The target is a DUF5753 domain-containing protein from Streptomycetaceae.

Target sequence: MTPMRRDAVYDHRAQQSALPVLVHYDDGGTAESLLVLTPDQVELYAIQFERLISQREQAQGNAA

Starting nanobody, numbered sequentially rather than by an antibody scheme: EVQLLESGGGLVQAGDSLRLSCAASGRTSSIDGTGWFRQAPGKEREFVAAIHYIGDITYYADSVKGRFTISRDNAKNTVYLQMNSLKPEDTAIYYCAAATLRNGFWSTRDDNFDYWGQGTQVTVSS

The two are predicted to dock like this:
């Protein structure tokens, strides 16, 4: 599964977000797909991504 | 507990247009996406187009991009496939399929779809 260069969308009527991804199967086929996230999941991943960005900056030595 | 009924198929000539309809009934509130698939004689079923109801995000097979348009009428629980500039290679049985909400993952692959219609024949003569 790989991220796609398409915008994530939020639908307030459903109170859900969709993140485009491309799924790769063992037979060589692909399928355009979505990760469907609740608001709580979006908040969780936002925190995790902030941590990953900080870890990368620290490992690069720019912050150290 | 979801029933899908396709309509609008028929015999047309190359270059013509058709609009297929997929009417859903039953527990339709659980549906979060509708797709169209087709199967020609002697070939495997292939993806044609899909719409995901969160954001009304649409998907098309490369072979139909620019010619086919999928749309949804939420008031009527109906999804449409407008097929323009039809070619003989578009000849197939067209199936609509519905996906229900699951595990935060949705896909255009046919195993993602839980409910299937009986199909409608589209025949395009040259």
């Amino acid at each position: 599964m790989t991220p796609m260069r398409r915008d994530a969308v939020y639908d307030h009527r459903a109170q859900q977000s969709a993140l485009p991804v491309l799924v790769h199967y063992d037979d060589g086929g692909t399928a355009e797909s979505l990760l469907v996230l609740t608001p709580d999941q979006v908040e969780l991943y936002a925190i995790q991504f902030e941590r990953l960005i900080s870890q990368r900056e620290q490992a690069q030595g720019n912050a150290a | 507990e979801v029933q899908l009924l396709e309509s609008g198929g028929g015999l047309v000539q190359a270059g013509d247009s058709l609009r297929l309809s997929c009417a859903a009934s039953g527990r339709t509130s659980s549906i979060d996406g509708t797709g169209w698939f087709r199967q020609a004689p002697g070939k495997e079923r292939e993806f044609v187009a899909a719409i995901h109801y969160i954001g009304d995000i649409t998907y098309y097979a490369d072979s139909v991009k620019g010619r086919f348009t999928i749309s949804r009428d939420n008031a009527k629980n109906t999804v449409y496939l407008q097929m323009n500039s039809l070619k003989p290679e578009d000849t197939a049985i067209y199936y609509c399929a519905a996906a229900t909400l699951r595990n935060g993952f949705w896909s255009t692959r046919d195993d993602n779809f839980d409910y299937w219609g009986q199909g409608t024949q589209v025949t395009v003569s040259s």

Every structure and outcome here is computed, and none comes from a measurement.

The first trial makes the edit Phe105His in the binder's CDR3 loop, exchanging a hydrophobic ring for a smaller, polar one. The starting design has no reliable placement on the target, so the old residue's contacts are unknown. The variant ranks lower. It cannot be placed reliably either, which leaves the result unexplained.

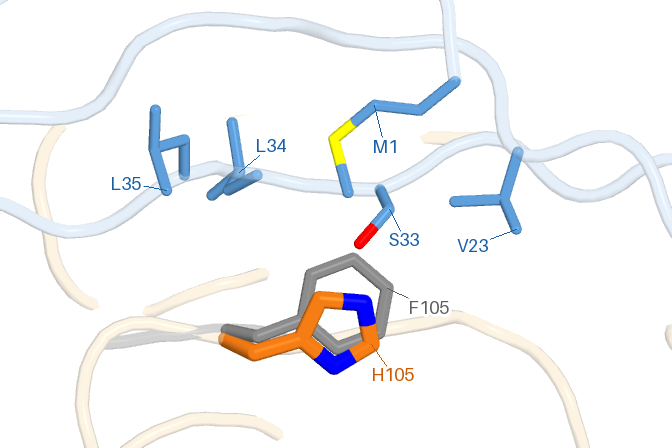
Phe105His is shown with the old side chain in gray, the new one in orange, and target residues including Val23, Ser33 and Leu35 in blue. The close-ups each come from a single predicted structure, whose polar contacts are dashed; the text goes by what most predictions agree on, which may be fewer bonds.

Gly55Met + Gly104Gln adds side chains at two glycines, in CDR2 and CDR3 respectively, whose contacts are likewise unknown. This is a poorer predicted binder, and its position stays uncertain. Glycine allows backbone shapes that other residues resist, so either edit might strain its loop.

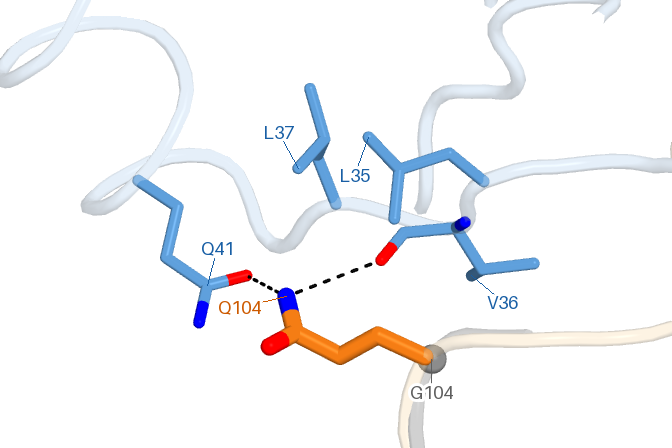
Gly104Gln is shown with target Leu35, Val36, Leu37 and Gln41.

Ser107Ile + Arg109Thr replaces a small polar residue and a positive charge in CDR3, again without known partners. The pair underperforms in silico. No dependable complex emerges to suggest why, and the starting sequence remains the working design.

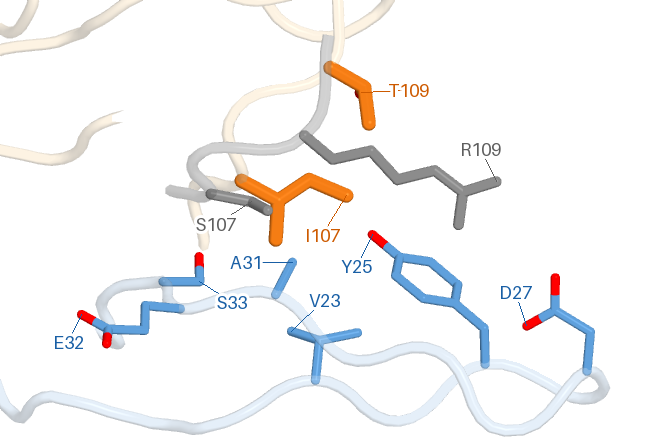
Ser107Ile + Arg109Thr appears with target Val23, Tyr25, Asp27 and Ala31 through Ser33.

Thr58Phe + Trp106Phe adds an aromatic ring to CDR2 and shrinks one in CDR3, at positions with no established contacts. The variant ranks higher and becomes the working design. It also has a credible placement: Phe106 rests against target Leu34 and shares a backbone hydrogen bond with it, while Phe58 only grazes target Arg6. Pairing with the target strand may anchor CDR3, but neither edit can be credited alone.

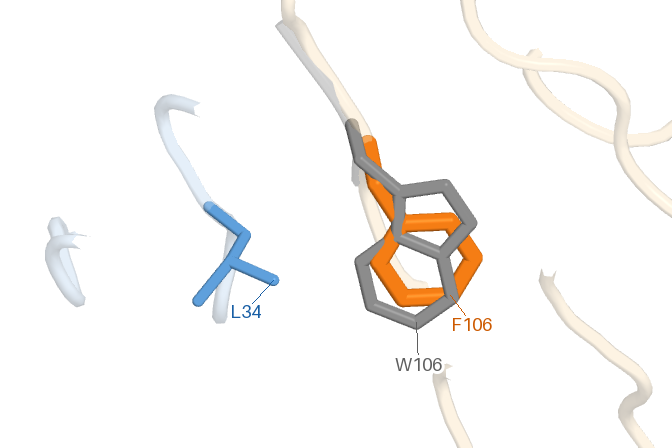
Trp106Phe is shown beside target Leu34.

Thr108Tyr changes a CDR3 residue that hydrogen-bonds to the backbone of target Glu32 through both its own backbone and its hydroxyl. The edit is predicted to be severely damaging. The binder loses its defined placement, perhaps because a large ring is hard to fit where the two backbones meet.

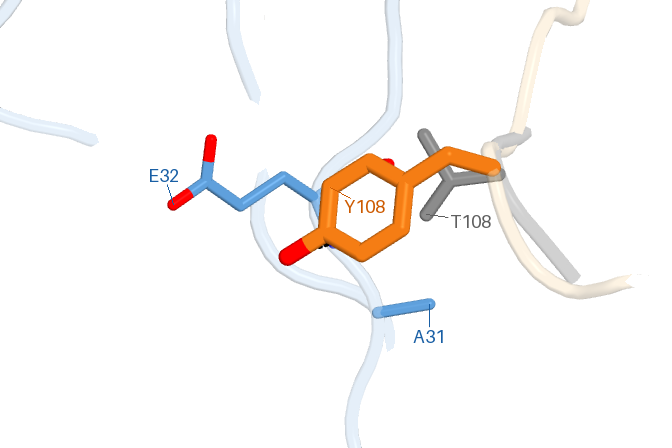
Thr108Tyr is drawn with target Ala31 and Glu32.

In Leu101Val + Ser107Asn, both in CDR3, the old leucine touches target Val36 and the serine hydrogen-bonds to target Ser33. The variant is less likely to bind, by the model. Its new contacts cannot be assigned. Valine may fall short of its partner, or asparagine may be too long to reproduce the serine's bond.

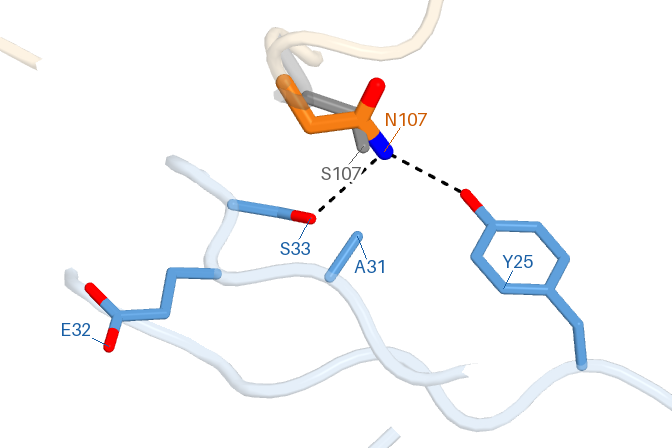
Ser107Asn appears with target Tyr25, Ala31, Glu32 and Ser33.

Thr108Ile revisits the threonine bonded to the backbone of target Glu32. The edit is predicted to be tolerated, ranking about level, and the working design keeps threonine. Isoleucine preserves the bond between backbones and lies against target Ala31 and Glu32. The hydroxyl therefore seems replaceable, and the compact, beta-branched shape that both residues share may matter more.

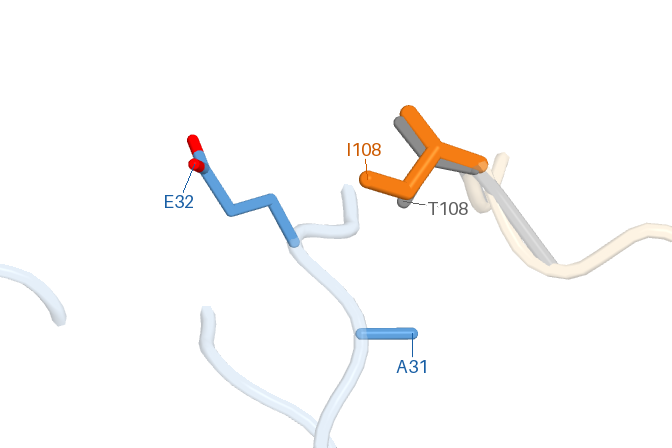
Thr108Ile is drawn with target Ala31 and Glu32.

Ile54Ser + Leu101Val shortens two hydrophobic side chains. Ile54, in CDR2, touches target Gln16 and Val36, and Leu101 meets the same valine. The result is a poorer predicted binder, with no trustworthy placement. Reduced nonpolar cover over target Val36 is a plausible cause, though the two effects cannot be separated.

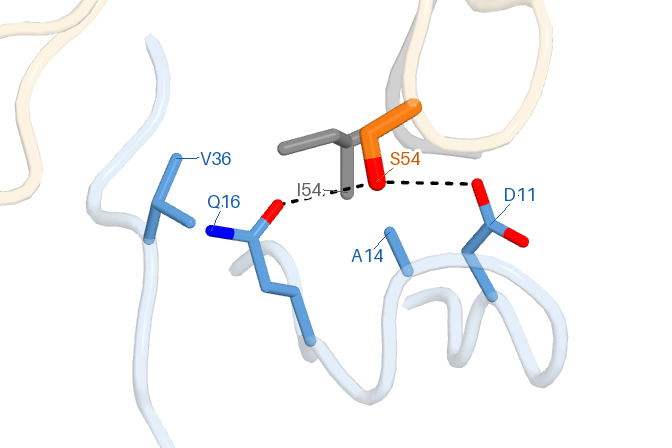
Ile54Ser is shown with target Asp11, Ala14, Gln16 and Val36.

His52Phe alters a CDR2 residue that leans on target Leu34. It outperforms the working design in silico and is carried forward. Phenylalanine reaches both Leu34 and Val36 of the target. Elsewhere, binder Ile54 gains contact with target Asp11 and Ala14, and binder Tyr59 with target Leu34. Alternate side chains on a strand point the same way, so the target's leucine and valine form a hydrophobic patch that probably suits a nonpolar ring better than histidine.

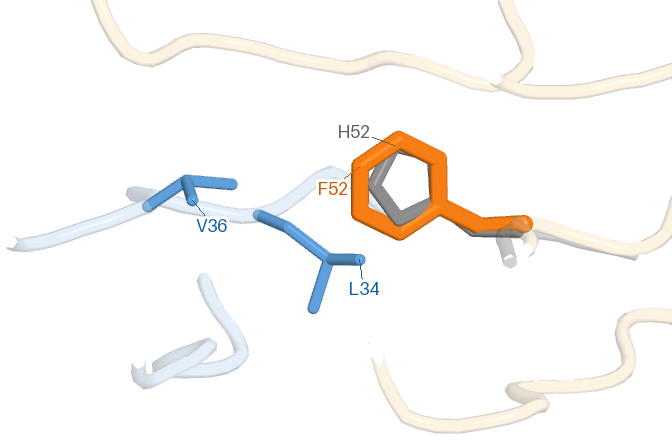
His52Phe is shown beside target Leu34 and Val36.

Ile57Phe + Phe105Leu enlarges a CDR2 residue touching target Val9 and Leu34, and trims a CDR3 residue touching target Val23 and Ser33. The variant ranks far lower. Phe57 keeps the old partners and adds target Arg6, Ala18 and Pro20, but Leu105 loses target Val23, and binder Ile54 loses target Asp11. Touching more residues is no guarantee of a better fit: the new ring may displace CDR2, or the lost ring may be important to CDR3.

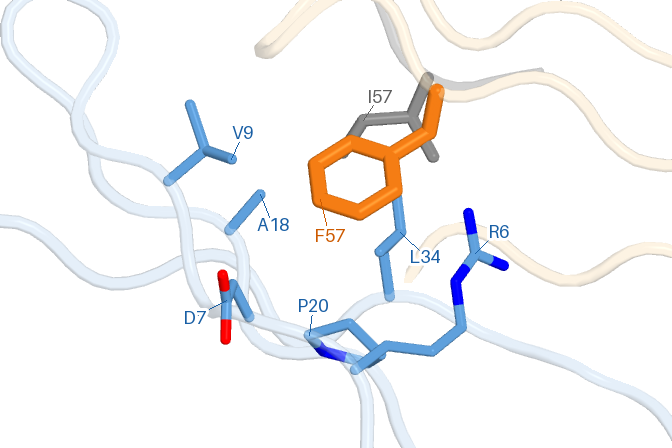
Ile57Phe appears with target residues including Arg6, Val9, Ala18, Pro20 and Leu34.

Gly55Arg + Gly104Leu replaces glycines whose backbones hydrogen-bond to target Asp11 and to the backbone of target Val36, respectively. By the model, this design is much less likely to bind. It finds no convincing position, even though arginine could in principle pair with the aspartate. Added bulk may prevent the close approach that those backbone bonds need.

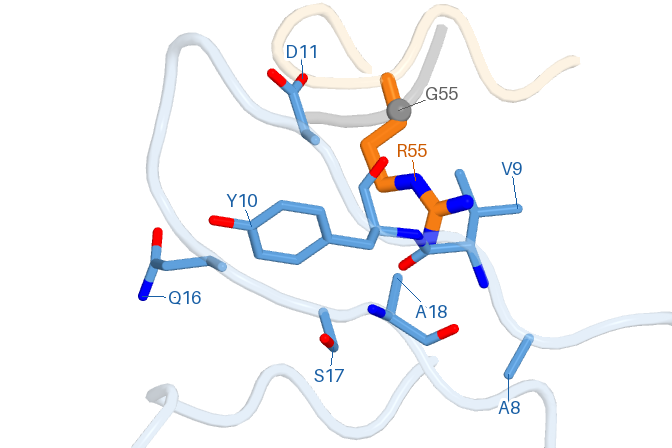
Gly55Arg, with the variant laid onto the earlier design's pose, is shown near target Ala8 through Asp11 and Gln16 through Ala18.

With Tyr53Arg + Leu101Tyr, the outgoing CDR2 tyrosine just brushes target Asp11, while the leucine sits against target Val36. The pair underperforms badly in silico. Arg53 still only brushes the aspartate, and Tyr101 trades the valine for a glancing contact with target Gln16. Neighbors shift too: binder Phe52 loses target Val36, Phe106 moves from target Leu34 to Val36, and Ile54 leaves target Ala14 while gaining Ser17 and Ala18. This suggests a disturbed fit across the hydrophobic patch.

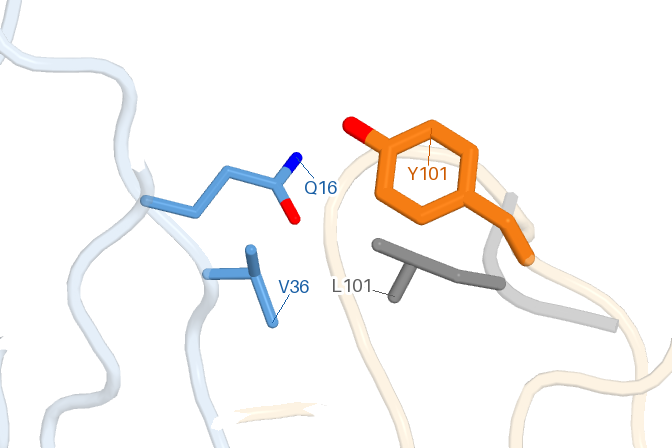
Leu101Tyr is drawn with target Gln16 and Val36.

Ser107Leu changes only the serine that hydrogen-bonds to target Ser33. It gives a much poorer predicted binder that cannot be placed with confidence. Leucine's side chain is larger and cannot make that bond. Together with the earlier isoleucine and asparagine variants, this suggests a site that favors a small hydroxyl-bearing residue.

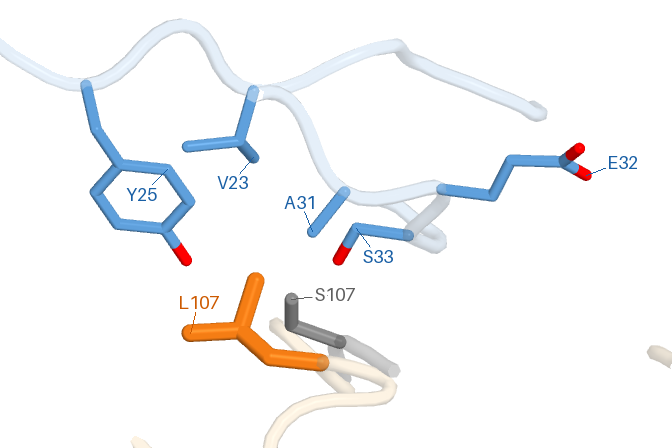
Ser107Leu appears with target Val23, Tyr25 and Ala31 through Ser33.

Tyr59Phe + Phe106Trp removes a hydroxyl in CDR2 and restores the original tryptophan in CDR3. Tyr59 lies against target Glu32 and Leu34, and Phe106 has its packing and backbone bond with target Leu34. The variant is a better predicted binder and becomes the working design. Both new residues keep the same partners, so the contacts do not explain the gain or show which edit provides it.

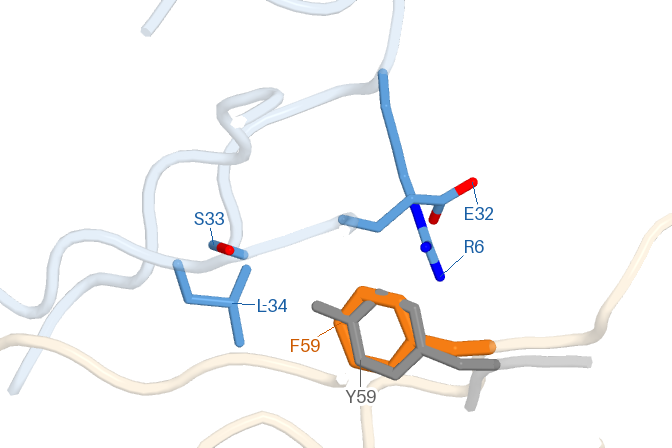
Tyr59Phe is shown with target Arg6, Glu32, Ser33 and Leu34.

Gly104Trp + Thr108His puts rings at both ends of the CDR3 stretch that pairs with the target strand. Gly104 bonds to the backbone of target Val36, while Thr108 bonds to and rests against target Glu32. The combination is predicted to be highly damaging. No reliable complex remains, possibly because one or both rings disrupt the pairing.

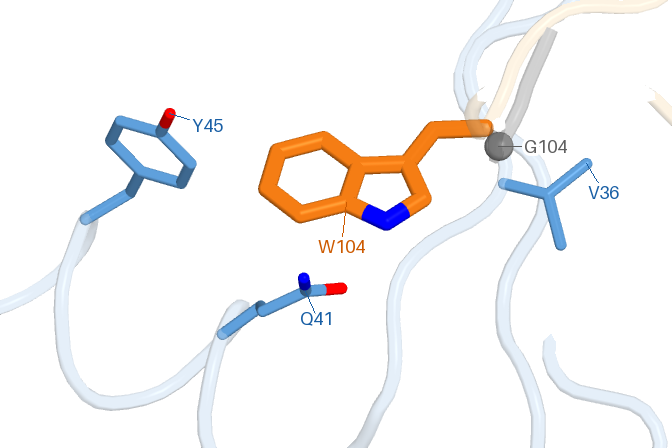
Gly104Trp is drawn with target Val36, Gln41 and Tyr45.

Phe59Gln + Thr108Tyr edits two neighbors of target Glu32, of which the phenylalanine also covers target Leu34. This design ranks far below the working design. Gln59 gives up its packing for a hydrogen bond to the glutamate's backbone. Tyr108 touches target Ala31 and Glu32 and also bonds to that backbone, but its backbone-to-backbone bond is gone. Binder Phe58 and Ser107 lose their bonds to target Arg6 and Ser33, and binder Arg72 approaches the like-charged target Arg13. The interface appears to loosen well beyond the edited sites.

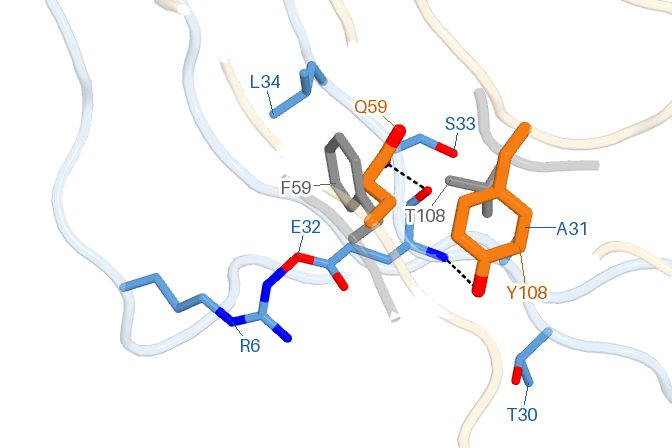
Phe59Gln + Thr108Tyr appears with target Arg6 and Thr30 through Leu34.

Leu101Ile + Gly104Tyr changes two residues that meet target Val36, the first by its side chain and the second by its backbone. The variant underperforms in silico. Both interactions survive, and Tyr104 adds contact with target Gln41, although binder Thr108 no longer nestles against target Glu32. A large residue at 104 can thus keep the backbone bond, and the cost may lie in a subtle loop shift caused by either edit.

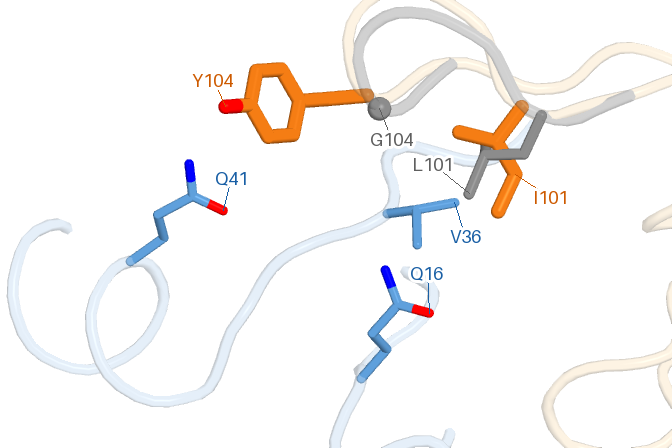
Leu101Ile + Gly104Tyr is shown with target Gln16, Val36 and Gln41.

Thr108Tyr is tried alone again, now in a working design where the threonine both hydrogen-bonds to and lies against target Glu32. Binding is far less likely, by the model. Tyrosine touches target Ala31 and Glu32, but the hydrogen bonding disappears. Since the tolerated isoleucine keeps the bond between backbones, the likely problem is a bulky ring breaking that pairing.

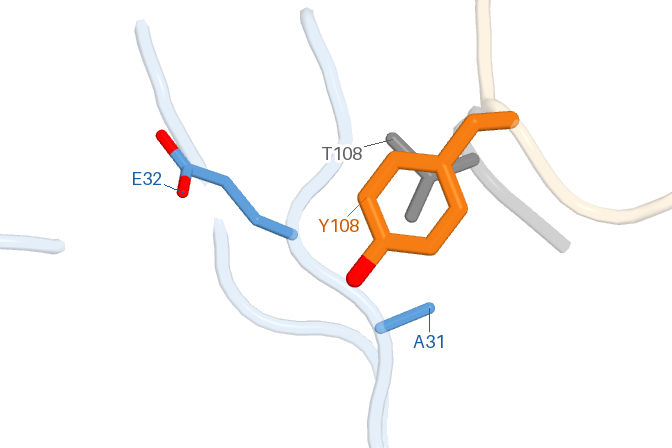
Thr108Tyr is shown beside target Ala31 and Glu32.

The best design overall carries His52Phe + Thr58Phe + Tyr59Phe, with position 106 back at tryptophan. It ranks far higher than the start, though its predicted interface is only moderately confident.

Final sequence: EVQLLESGGGLVQAGDSLRLSCAASGRTSSIDGTGWFRQAPGKEREFVAAIFYIGDIFFYADSVKGRFTISRDNAKNTVYLQMNSLKPEDTAIYYCAAATLRNGFWSTRDDNFDYWGQGTQVTVSS

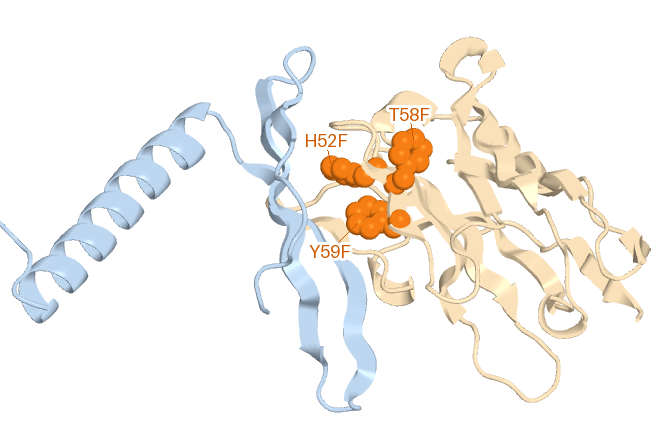
The whole final complex is shown with the target in pale blue, the binder in pale orange, and side chains that differ from the start as orange spheres.

The predictions favor a binder whose CDR3 runs along the target strand, with Gly104, Trp106 and Thr108 making backbone bonds to target Val36, Leu34 and Glu32. Within that stretch they prefer a small serine at 107, facing target Ser33, and a compact branched residue at 108, either threonine or isoleucine. An aromatic at 106 covers target Leu34, while Phe105 and Arg109 reach target Val23 and Tyr25.

They also favor hydrophobic cover over target Leu34 and Val36, supplied by binder Phe52, Ile57, Phe59 and Leu101. Phenylalanine at 52 has the clearest support, because its predicted benefit appears in a single edit. Around this patch, binder Ile54 fits against target Asp11, Ala14 and Gln16, and the backbones of Gly55 and Phe58 bond to target Asp11 and Arg6.

The predictions argue most directly against tyrosine at binder position 108 and leucine at 107. Replacing the binder's Gly55, Leu101, Gly104 or Phe105 also ranks lower every time, although that evidence comes mostly from paired edits. Extra bulk is best avoided wherever it costs backbone pairing or existing hydrophobic contact.